Designing a nanobody against Trypanosoma heat shock protein 67Bb

A polar protein surface is difficult to bind, because every charged group that a binder covers gives up water and needs something in return. The site on Trypanosoma heat shock protein 67Bb posed this problem: its helices and loops were rich in glutamate and lysine and offered little exposed hydrocarbon. Nothing was tested at the bench, so all structures and binding effects described here were computed predictions.

Target sequence: MPLNYDQMVDLVNRNQSGESHIPIIDVRGEDEVSDTGMIPTAVNVPLNELADAVHLKDSAFAEKYGSEKPEKSKPVVLYCLKGMRAEKAREVLEQEGYTAINTYPGSWEEWSAHH

Starting nanobody sequence: QVQLVESGGGLVQPGGSLRLSCAASGFTVGTYFTAWFRQAPGKEREGVSWLFPGTDRATYVDSVKDRFTISRHNANNTVYLQMNMLKPEDTAIYYCAARNPYYPGRPRGRMEYWGQGTQVTVSS

The two are predicted to dock like this:
Amino acid sequence: MPLNYDQMVDLVNRNQSGESHIPIIDVRGEDEVSDTGMIPTAVNVPLNELADAVHLKDSAFAEKYGSEKPEKSKPVVLYCLKGMRAEKAREVLEQEGYTAINTYPGSWEEWSAHH
Amino acid sequence: QVQLVESGGGLVQPGGSLRLSCAASGFTVGTYFTAWFRQAPGKEREGVSWLFPGTDRATYVDSVKDRFTISRHNANNTVYLQMNMLKPEDTAIYYCAARNPYYPGRPRGRMEYWGQGTQVTVSS
Repeated sequence: MPLNYDQMVDLVNRNQSGESHIPIIDVRGEDEVSDTGMIPTAVNVPLNELADAVHLKDSAFAEKYGSEKPEKSKPVVLYCLKGMRAEKAREVLEQEGYTAINTYPGSWEEWSAHH
Repeated sequence: QVQLVESGGGLVQPGGSLRLSCAASGFTVGTYFTAWFRQAPGKEREGVSWLFPGTDRATYVDSVKDRFTISRHNANNTVYLQMNMLKPEDTAIYYCAARNPYYPGRPRGRMEYWGQGTQVTVSS
């Protein structure tokens, strides 16, 4: 299910307040994220690492990515720069058994224009 | 300014217990990603346990699972590491670390803030 900008703001606010714990994954490359930053409460897991990342033990994921590994049955939100890599990431996670995958198609481009 | 100050290290016999404390200032422990790392002589520093912001969920490396427990106490802004059934292999300097989950300049697992470390020695 795609989210629009207002829905993303609401999600970020709820994550920041502790009302929500829905993972937001930025699938851009590490260099892109280092240059620009990320949406608040997001974690960076580049698209080309994503399949391997979800196979890591929980402690290895936490050490490598600095976040809790998303549970397969619980919601997760994916974004990138313009939305295309987020759609590919959705397919990767579906293949890995994730059942509640959402995307933010506006992605970093839309988010950064407002912030 | 963010500061982390570890305490509670010491010399203990194998099978013994210690509780490490990490007193935090400049942020609320429940809102940051917090962790304990350790560095044994001649080895690289390694993560031991992680405590996720906004929940009581935690994860551990296999070598300490079921022996160590990370927790937080919000009223005194402190993170703890309860270490039970200690082994000589647990001998290390233990570091408390924290990262702001809202800070976009650190995309991967890199902790922003580190304590000075506290020595744990497990020896007969």

Residues are numbered sequentially along each chain, without an antibody numbering scheme. At the start, the nanobody's second binding loop (CDR2) and neighbouring framework lay along the target's D58–E68 stretch, while CDR3 reached toward the target's Q16, E30 and K64. Each candidate added nanobody mutations to the working design, the best sequence so far, and was compared with it.

1. F33H+F52R+G109N greatly reduced predicted binding. The nanobody's F33 and F52 had rested against the target's A62 and G66–E68 loop, and its G109 had formed a backbone hydrogen bond with the target's K64. The candidate could not be placed reliably, so its new contacts were unknown. Replacing two nonpolar rings and a flexible glycine with polar residues may have disturbed both packing and loop shape.

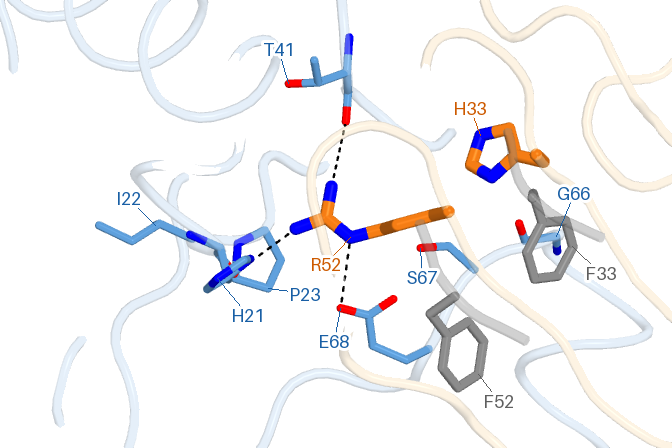
F52R and F33H near target residues H21, T41 and G66–E68, with old side chains in gray, new ones in orange and target residues in blue. These views use one predicted model apiece and draw its polar contacts as dashes; a bond that most other predictions lack is treated as absent in the text.

2. With F33A+P104G+R108K, predicted binding was reduced. Alanine lost the ring's contacts in CDR1, and glycine only grazed the target's M38. Lysine still lay against the target's E30 but lacked arginine's salt bridges to E30 and E49, so keeping the charge had not kept the interaction. No single loss could be blamed.

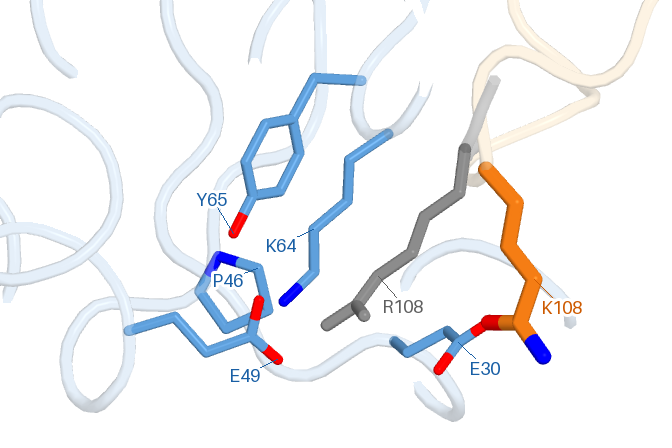
R108K with target residues E30, P46, E49, K64 and Y65.

3. F33T+R57Y+P104G reduced predicted binding. Neutral tyrosine could not reproduce the salt bridge from the nanobody's R57 to the target's E68. Threonine scarcely reached the target's G66, and glycine made no lasting contact. Hydrogen bonds from the nanobody's R99 and Y102 also disappeared, suggesting a wider loosening.

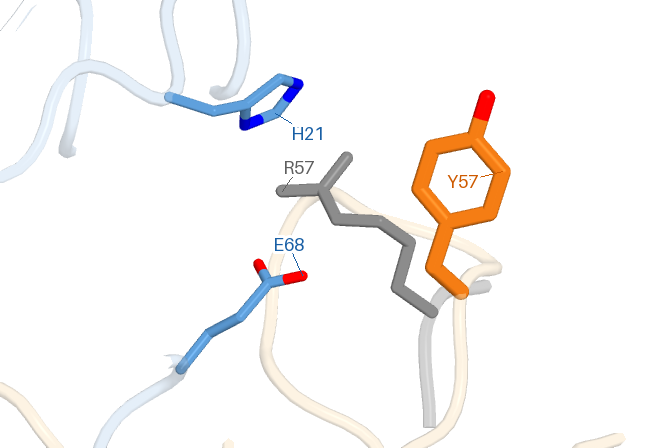
R57Y with target residues H21 and E68.

4. For R57K+R108S, predicted binding was reduced. The new lysine paired with the target's E71 in place of E68, while serine gave up the salt bridges to the target's E30 and E49. Two acidic patches had changed partners or lost them at once, and this candidate could not separate the effects.

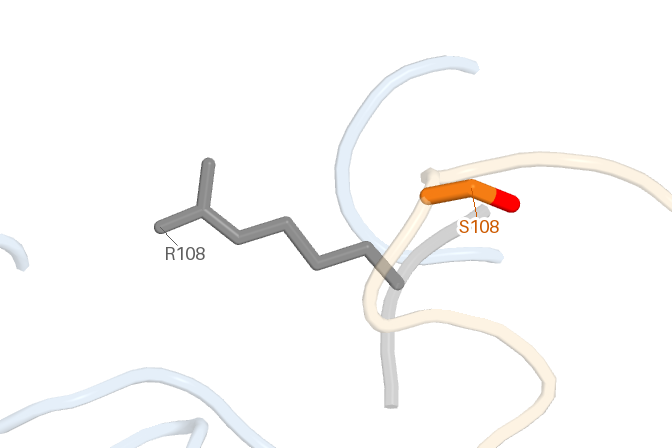
R108S, with the old binder laid onto the new pose and no target residue close enough to be drawn.

5. F52W+R99L+G109L brought a large reduction in predicted binding. Tryptophan kept phenylalanine's contacts with the target's A62, S67 and E68. The leucines, however, lost the hydrogen bonds from the nanobody's R99 to the target's G66 backbone and from its G109 to the target's K64 backbone. The CDR3 mutations were therefore the likelier cause.

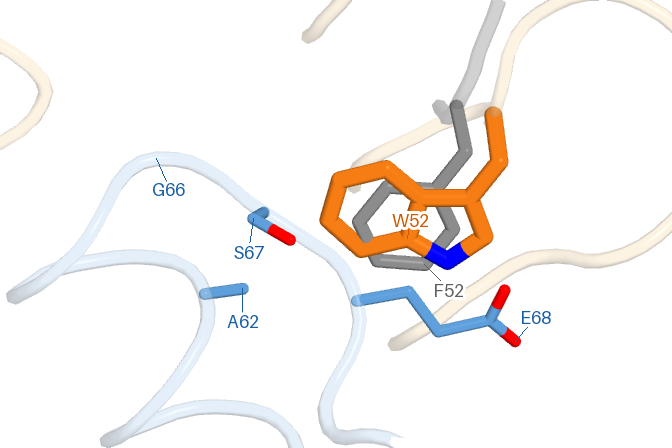
F52W with target residues A62, G66, S67 and E68.

6. Predicted binding was improved by F52W+Y102N, which became the working design. Tryptophan again covered the target's A62, S67 and E68, and its broader ring may have fitted this run of helix and loop more closely. Asparagine stayed against the target's Q16 but lost tyrosine's hydrogen bond there and its contact with the target's T41. The contacts alone did not explain the gain or assign it to either mutation.

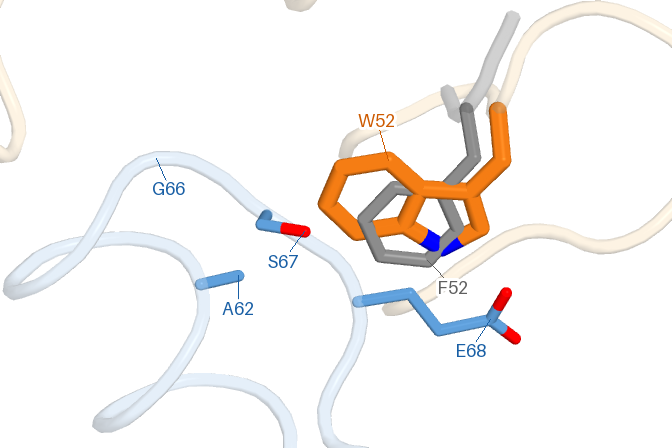
F52W beside target residues A62 and G66–E68.

7. G54N+T55S left predicted binding essentially unchanged, and the working design was retained. In CDR2, asparagine exchanged glycine's backbone hydrogen bond to the target's H21 for contact with the target's G18. Serine, lacking threonine's methyl group, only brushed that histidine. This edge of the interface appeared tolerant of small polar residues.

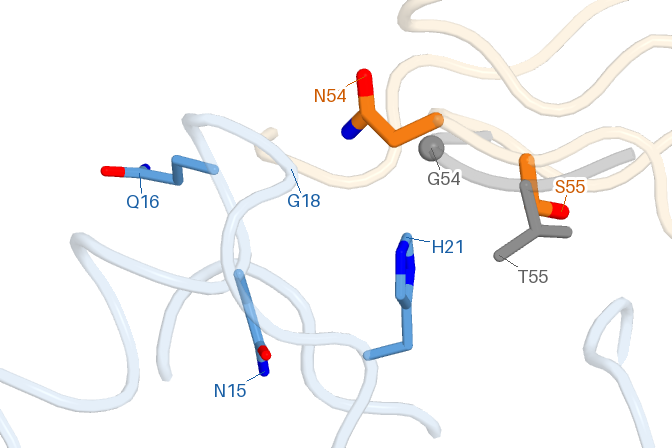
G54N and T55S with target residues N15, Q16, G18 and H21.

8. With G54N+T55S+R108S, predicted binding was again about the same. Asparagine hydrogen-bonded to the target's Q16 backbone, while the serine at 108 lost arginine's salt bridges to the target's E30 and E49 and its packing against P46 and Y65. Comparison with candidate 7 isolated R108S and showed little net cost. Exposed salt bridges often barely repay the water they displace, which may have applied here.

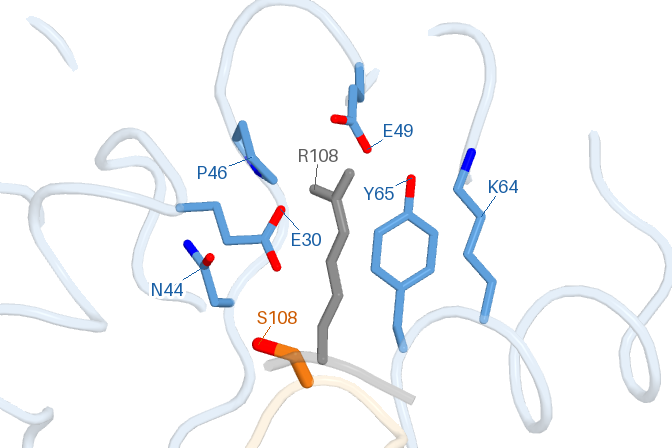
R108S with target residues E30, N44, P46, E49, K64 and Y65.

9. R57K+R108G reduced predicted binding. Lysine formed salt bridges with the target's E68 and E71, while glycine lost those to the target's E30 and E49. Since serine had been tolerated at nanobody position 108, suspicion fell on R57K, shared with candidate 4. Arginine's flat guanidinium group may have offered more than charge, although extra flexibility from glycine could also have been responsible.

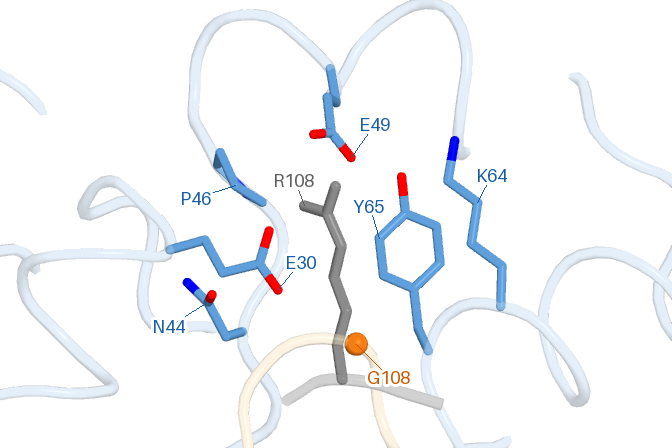
R108G with target residues E30, N44, P46, E49, K64 and Y65.

10. Under R99L+N102H, predicted binding was reduced. Histidine kept contact with the target's Q16 and added a hydrogen bond to its backbone. Leucine, with no side-chain donor, lost arginine's bond to the target's G66 backbone. As in candidate 5, R99L was a plausible cause but was not isolated.

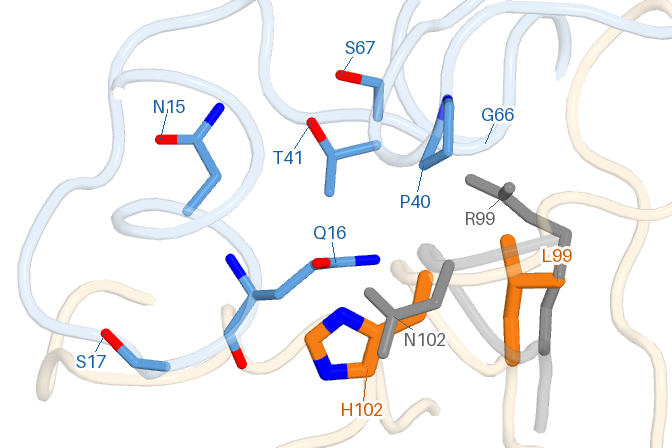
N102H and R99L with target residues N15–S17, P40, T41, G66 and S67.

11. P101R+P104S made no appreciable change to predicted binding. Arginine preserved proline's backbone hydrogen bond with the target's T41 and added one to the target's N15 backbone. Serine lost contact with the target's M38, while the nanobody's R110 gained a salt bridge to the target's E30. Neither proline seemed indispensable, but the candidate was not adopted.

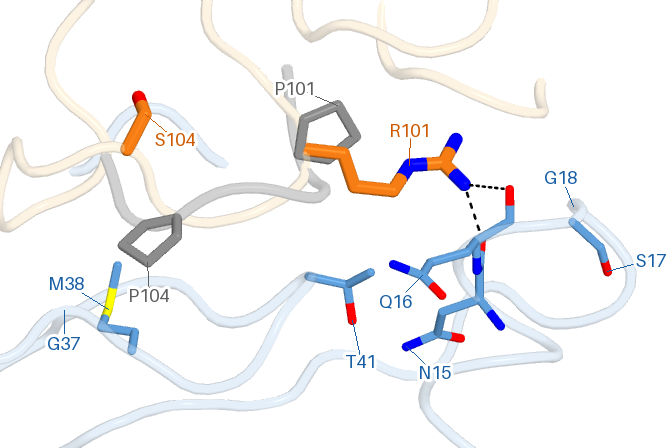
P101R and P104S with target residues N15–G18, G37, M38 and T41.

12. Predicted binding was sharply reduced by W50F+T59S+R99P. The nanobody's W50 and T59 had together covered the target's helix at D58, S59, A62 and E63. No dependable pose emerged for the candidate. Smaller side chains may have left gaps against that helix, and proline at 99 both removed a hydrogen-bond donor and constrained the base of CDR3.

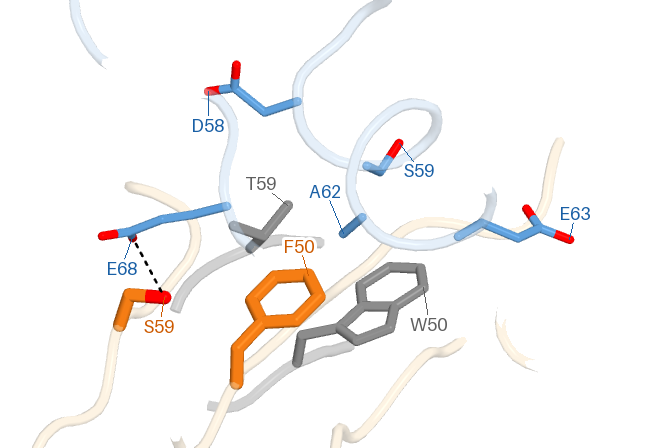
W50F and T59S with target residues D58, S59, A62, E63 and E68.

13. G54N+A58T+R108S left predicted binding about where it was and was set aside. Asparagine lay against the target's G18, and nanobody position 58 made no stable contact as either residue. Serine traded arginine's salt bridges for contact with the target's V43 and hydrogen bonds to the backbone of its N44 and Y65, apparently an even exchange.

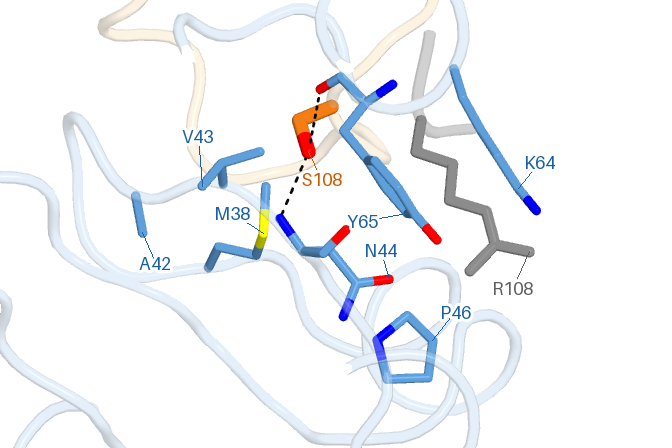
R108S with target residues M38, A42–N44, P46, K64 and Y65.

14. Predicted binding was effectively unchanged by G54N+T55S+R110G. Asparagine touched the target's G18 and kept the backbone bond to H21, while serine lost contact with that histidine. Nanobody position 110 had no persistent partner before or after, consistent with an outcome like that of candidate 7.

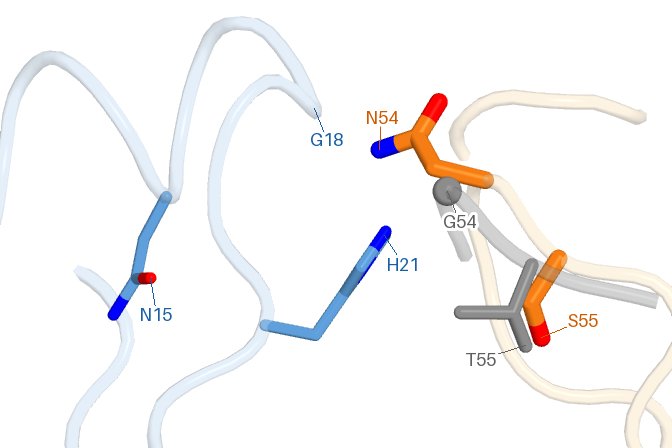
G54N and T55S with target residues N15, G18 and H21.

15. G30R+G54N+T55S also left predicted binding much the same. The new CDR1 arginine only skimmed the target's S17, and asparagine bonded to the target's Q16 backbone. The nanobody's R57 and R110 gained salt bridges to the target's E71 and E30, respectively, so additional ion pairs did not guarantee a better prediction.

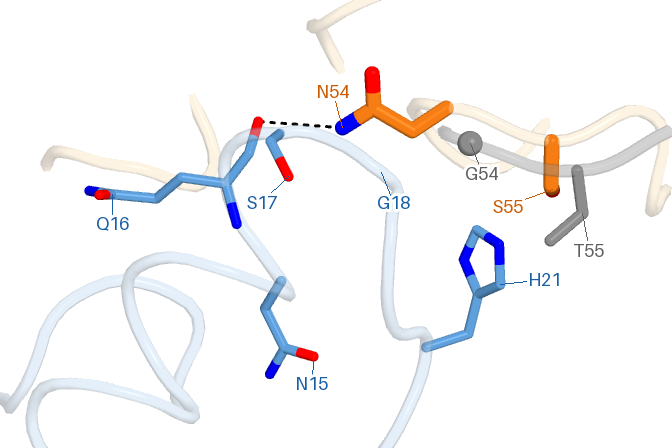
G54N and T55S with target residues N15–G18 and H21.

16. For G54N+T55S+A58T, predicted binding was roughly unchanged, and candidate 6 remained the working design. Asparagine again bonded to the target's Q16 backbone, serine hardly met the target's H21, and threonine found no partner. The nanobody's W52 gained contact with the target's G66, and its N102 a hydrogen bond to the target's Q16, without evident benefit.

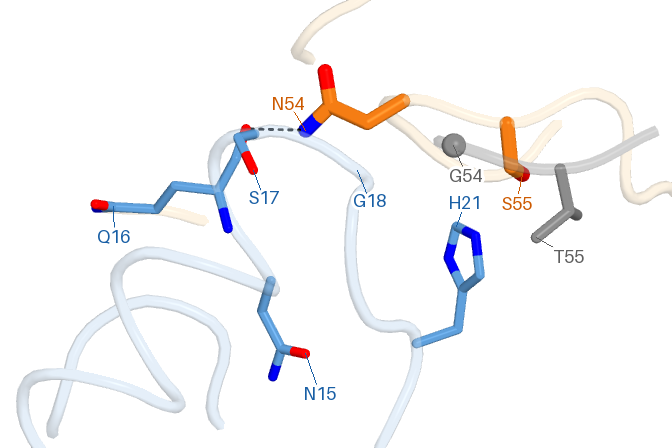
G54N and T55S beside target residues N15, Q16, S17, G18 and H21.

17. F33T+T55S+R110G improved predicted binding and became the working design. The nanobody's F33 had by now been only marginally in contact, and threonine was similarly peripheral. Serine loosened contact with the target's H21, and glycine remained unengaged. Hydrogen bonds from the nanobody's G54 and R99 were lost, while its W52 gained contact with the target's G66. A smaller neighbour may have let the tryptophan settle, though that contact had appeared without benefit in candidate 16. The gain had no clear explanation in the contacts.

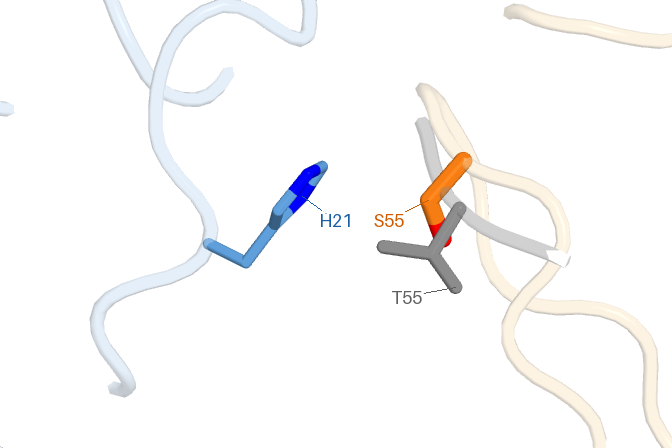
T55S with target residue H21.

18. With G54N+A58T+R108S, predicted binding was improved, and this became the working design. Glycine at nanobody position 54 had been making only faint contacts, whereas asparagine bonded to the target's Q16 backbone and rested on S17. Threonine remained without a partner, and serine gave up the salt bridges to the target's E30 and E49. The same mutations had been neutral in candidate 13, so their value apparently depended on the background, perhaps because asparagine now restored a lost attachment.

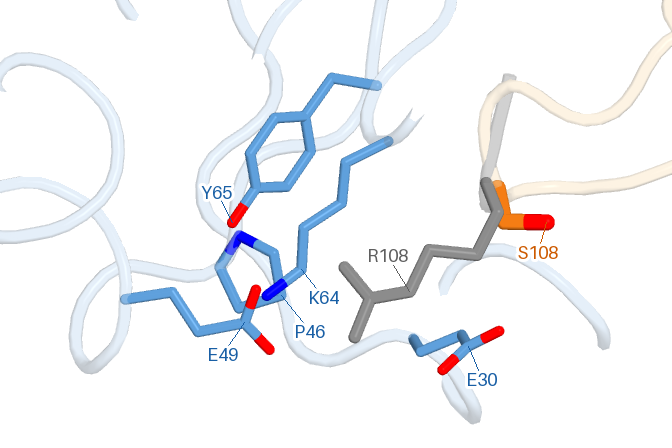
R108S with target residues E30, P46, E49, K64 and Y65.

19. R57N+N102T+G109Y reduced predicted binding and was not kept. Asparagine at 57 hydrogen-bonded to the target's E68 but lost the salt bridges to E68 and E71. Threonine gave up the hydrogen bond to the target's Q16, though it formed a backbone bond with T41. Tyrosine lay against the target's E30, K64 and Y65 but lacked glycine's backbone bond to K64. Added packing apparently failed to make up for the polar contacts removed.

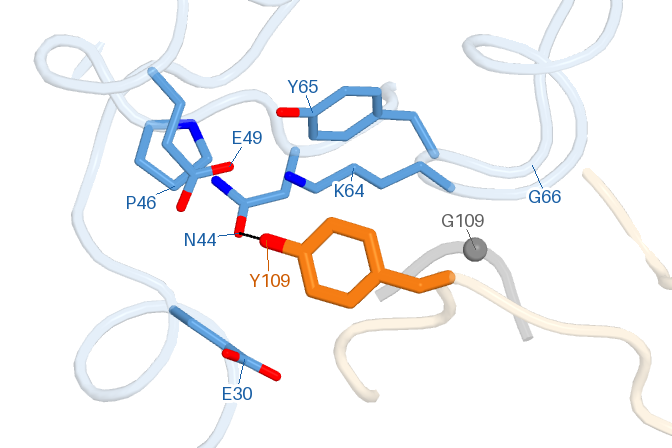
G109Y with target residues E30, N44, P46, E49 and K64–G66.

The best design overall was candidate 18, carrying F33T+F52W+G54N+T55S+A58T+Y102N+R108S+R110G. Its predicted binding was greatly improved over the start, and its interface was modelled with confidence.

Final nanobody sequence: QVQLVESGGGLVQPGGSLRLSCAASGFTVGTYTTAWFRQAPGKEREGVSWLWPNSDRTTYVDSVKDRFTISRHNANNTVYLQMNMLKPEDTAIYYCAARNPNYPGRPSGGMEYWGQGTQVTVSS

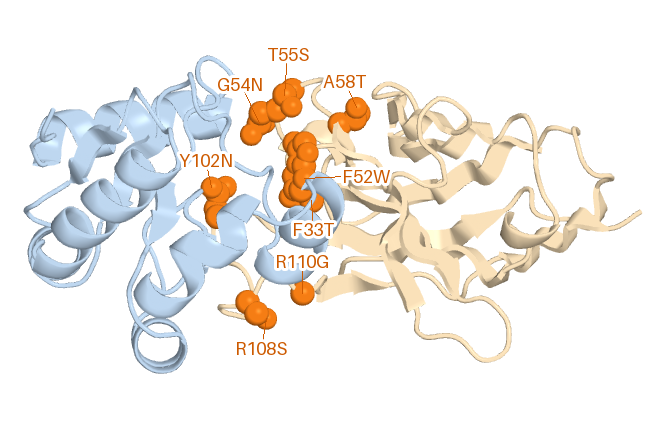
The final complex, with the target in pale blue, the binder in pale orange and side chains that differ from the start as orange spheres.

The predictions favored broad aromatic side chains against the target's S59–E68 stretch, supplied by the nanobody's W50 and W52 and flanked by its T59. The framework contributed too: F37 and G47 met the target's E63, V61 lay on the target's S59, and D62 formed a salt bridge with the target's K57. Near the target's Q16, small polar groups were favored, with the nanobody's N54 and N102 both forming hydrogen bonds. In CDR3, P101 bonded to the target's T41 backbone, and P107 rested on the target's V33 and S34.

The predictions also favored keeping arginine at nanobody position 57, facing the target's E68 and E71, and glycine at 109, where the backbone met the target's K64. Every candidate that replaced either of these, or the nanobody's R99, fared worse, although always alongside other mutations, and R99 could lose its hydrogen bond without evident harm. Those replacements were the ones to avoid, as was shrinking the nanobody's W50 and T59. Its arginines at 108 and 110 were dispensable, so the predictions favored close packing and well-placed polar contacts over pairing every acid on the target with a positive charge.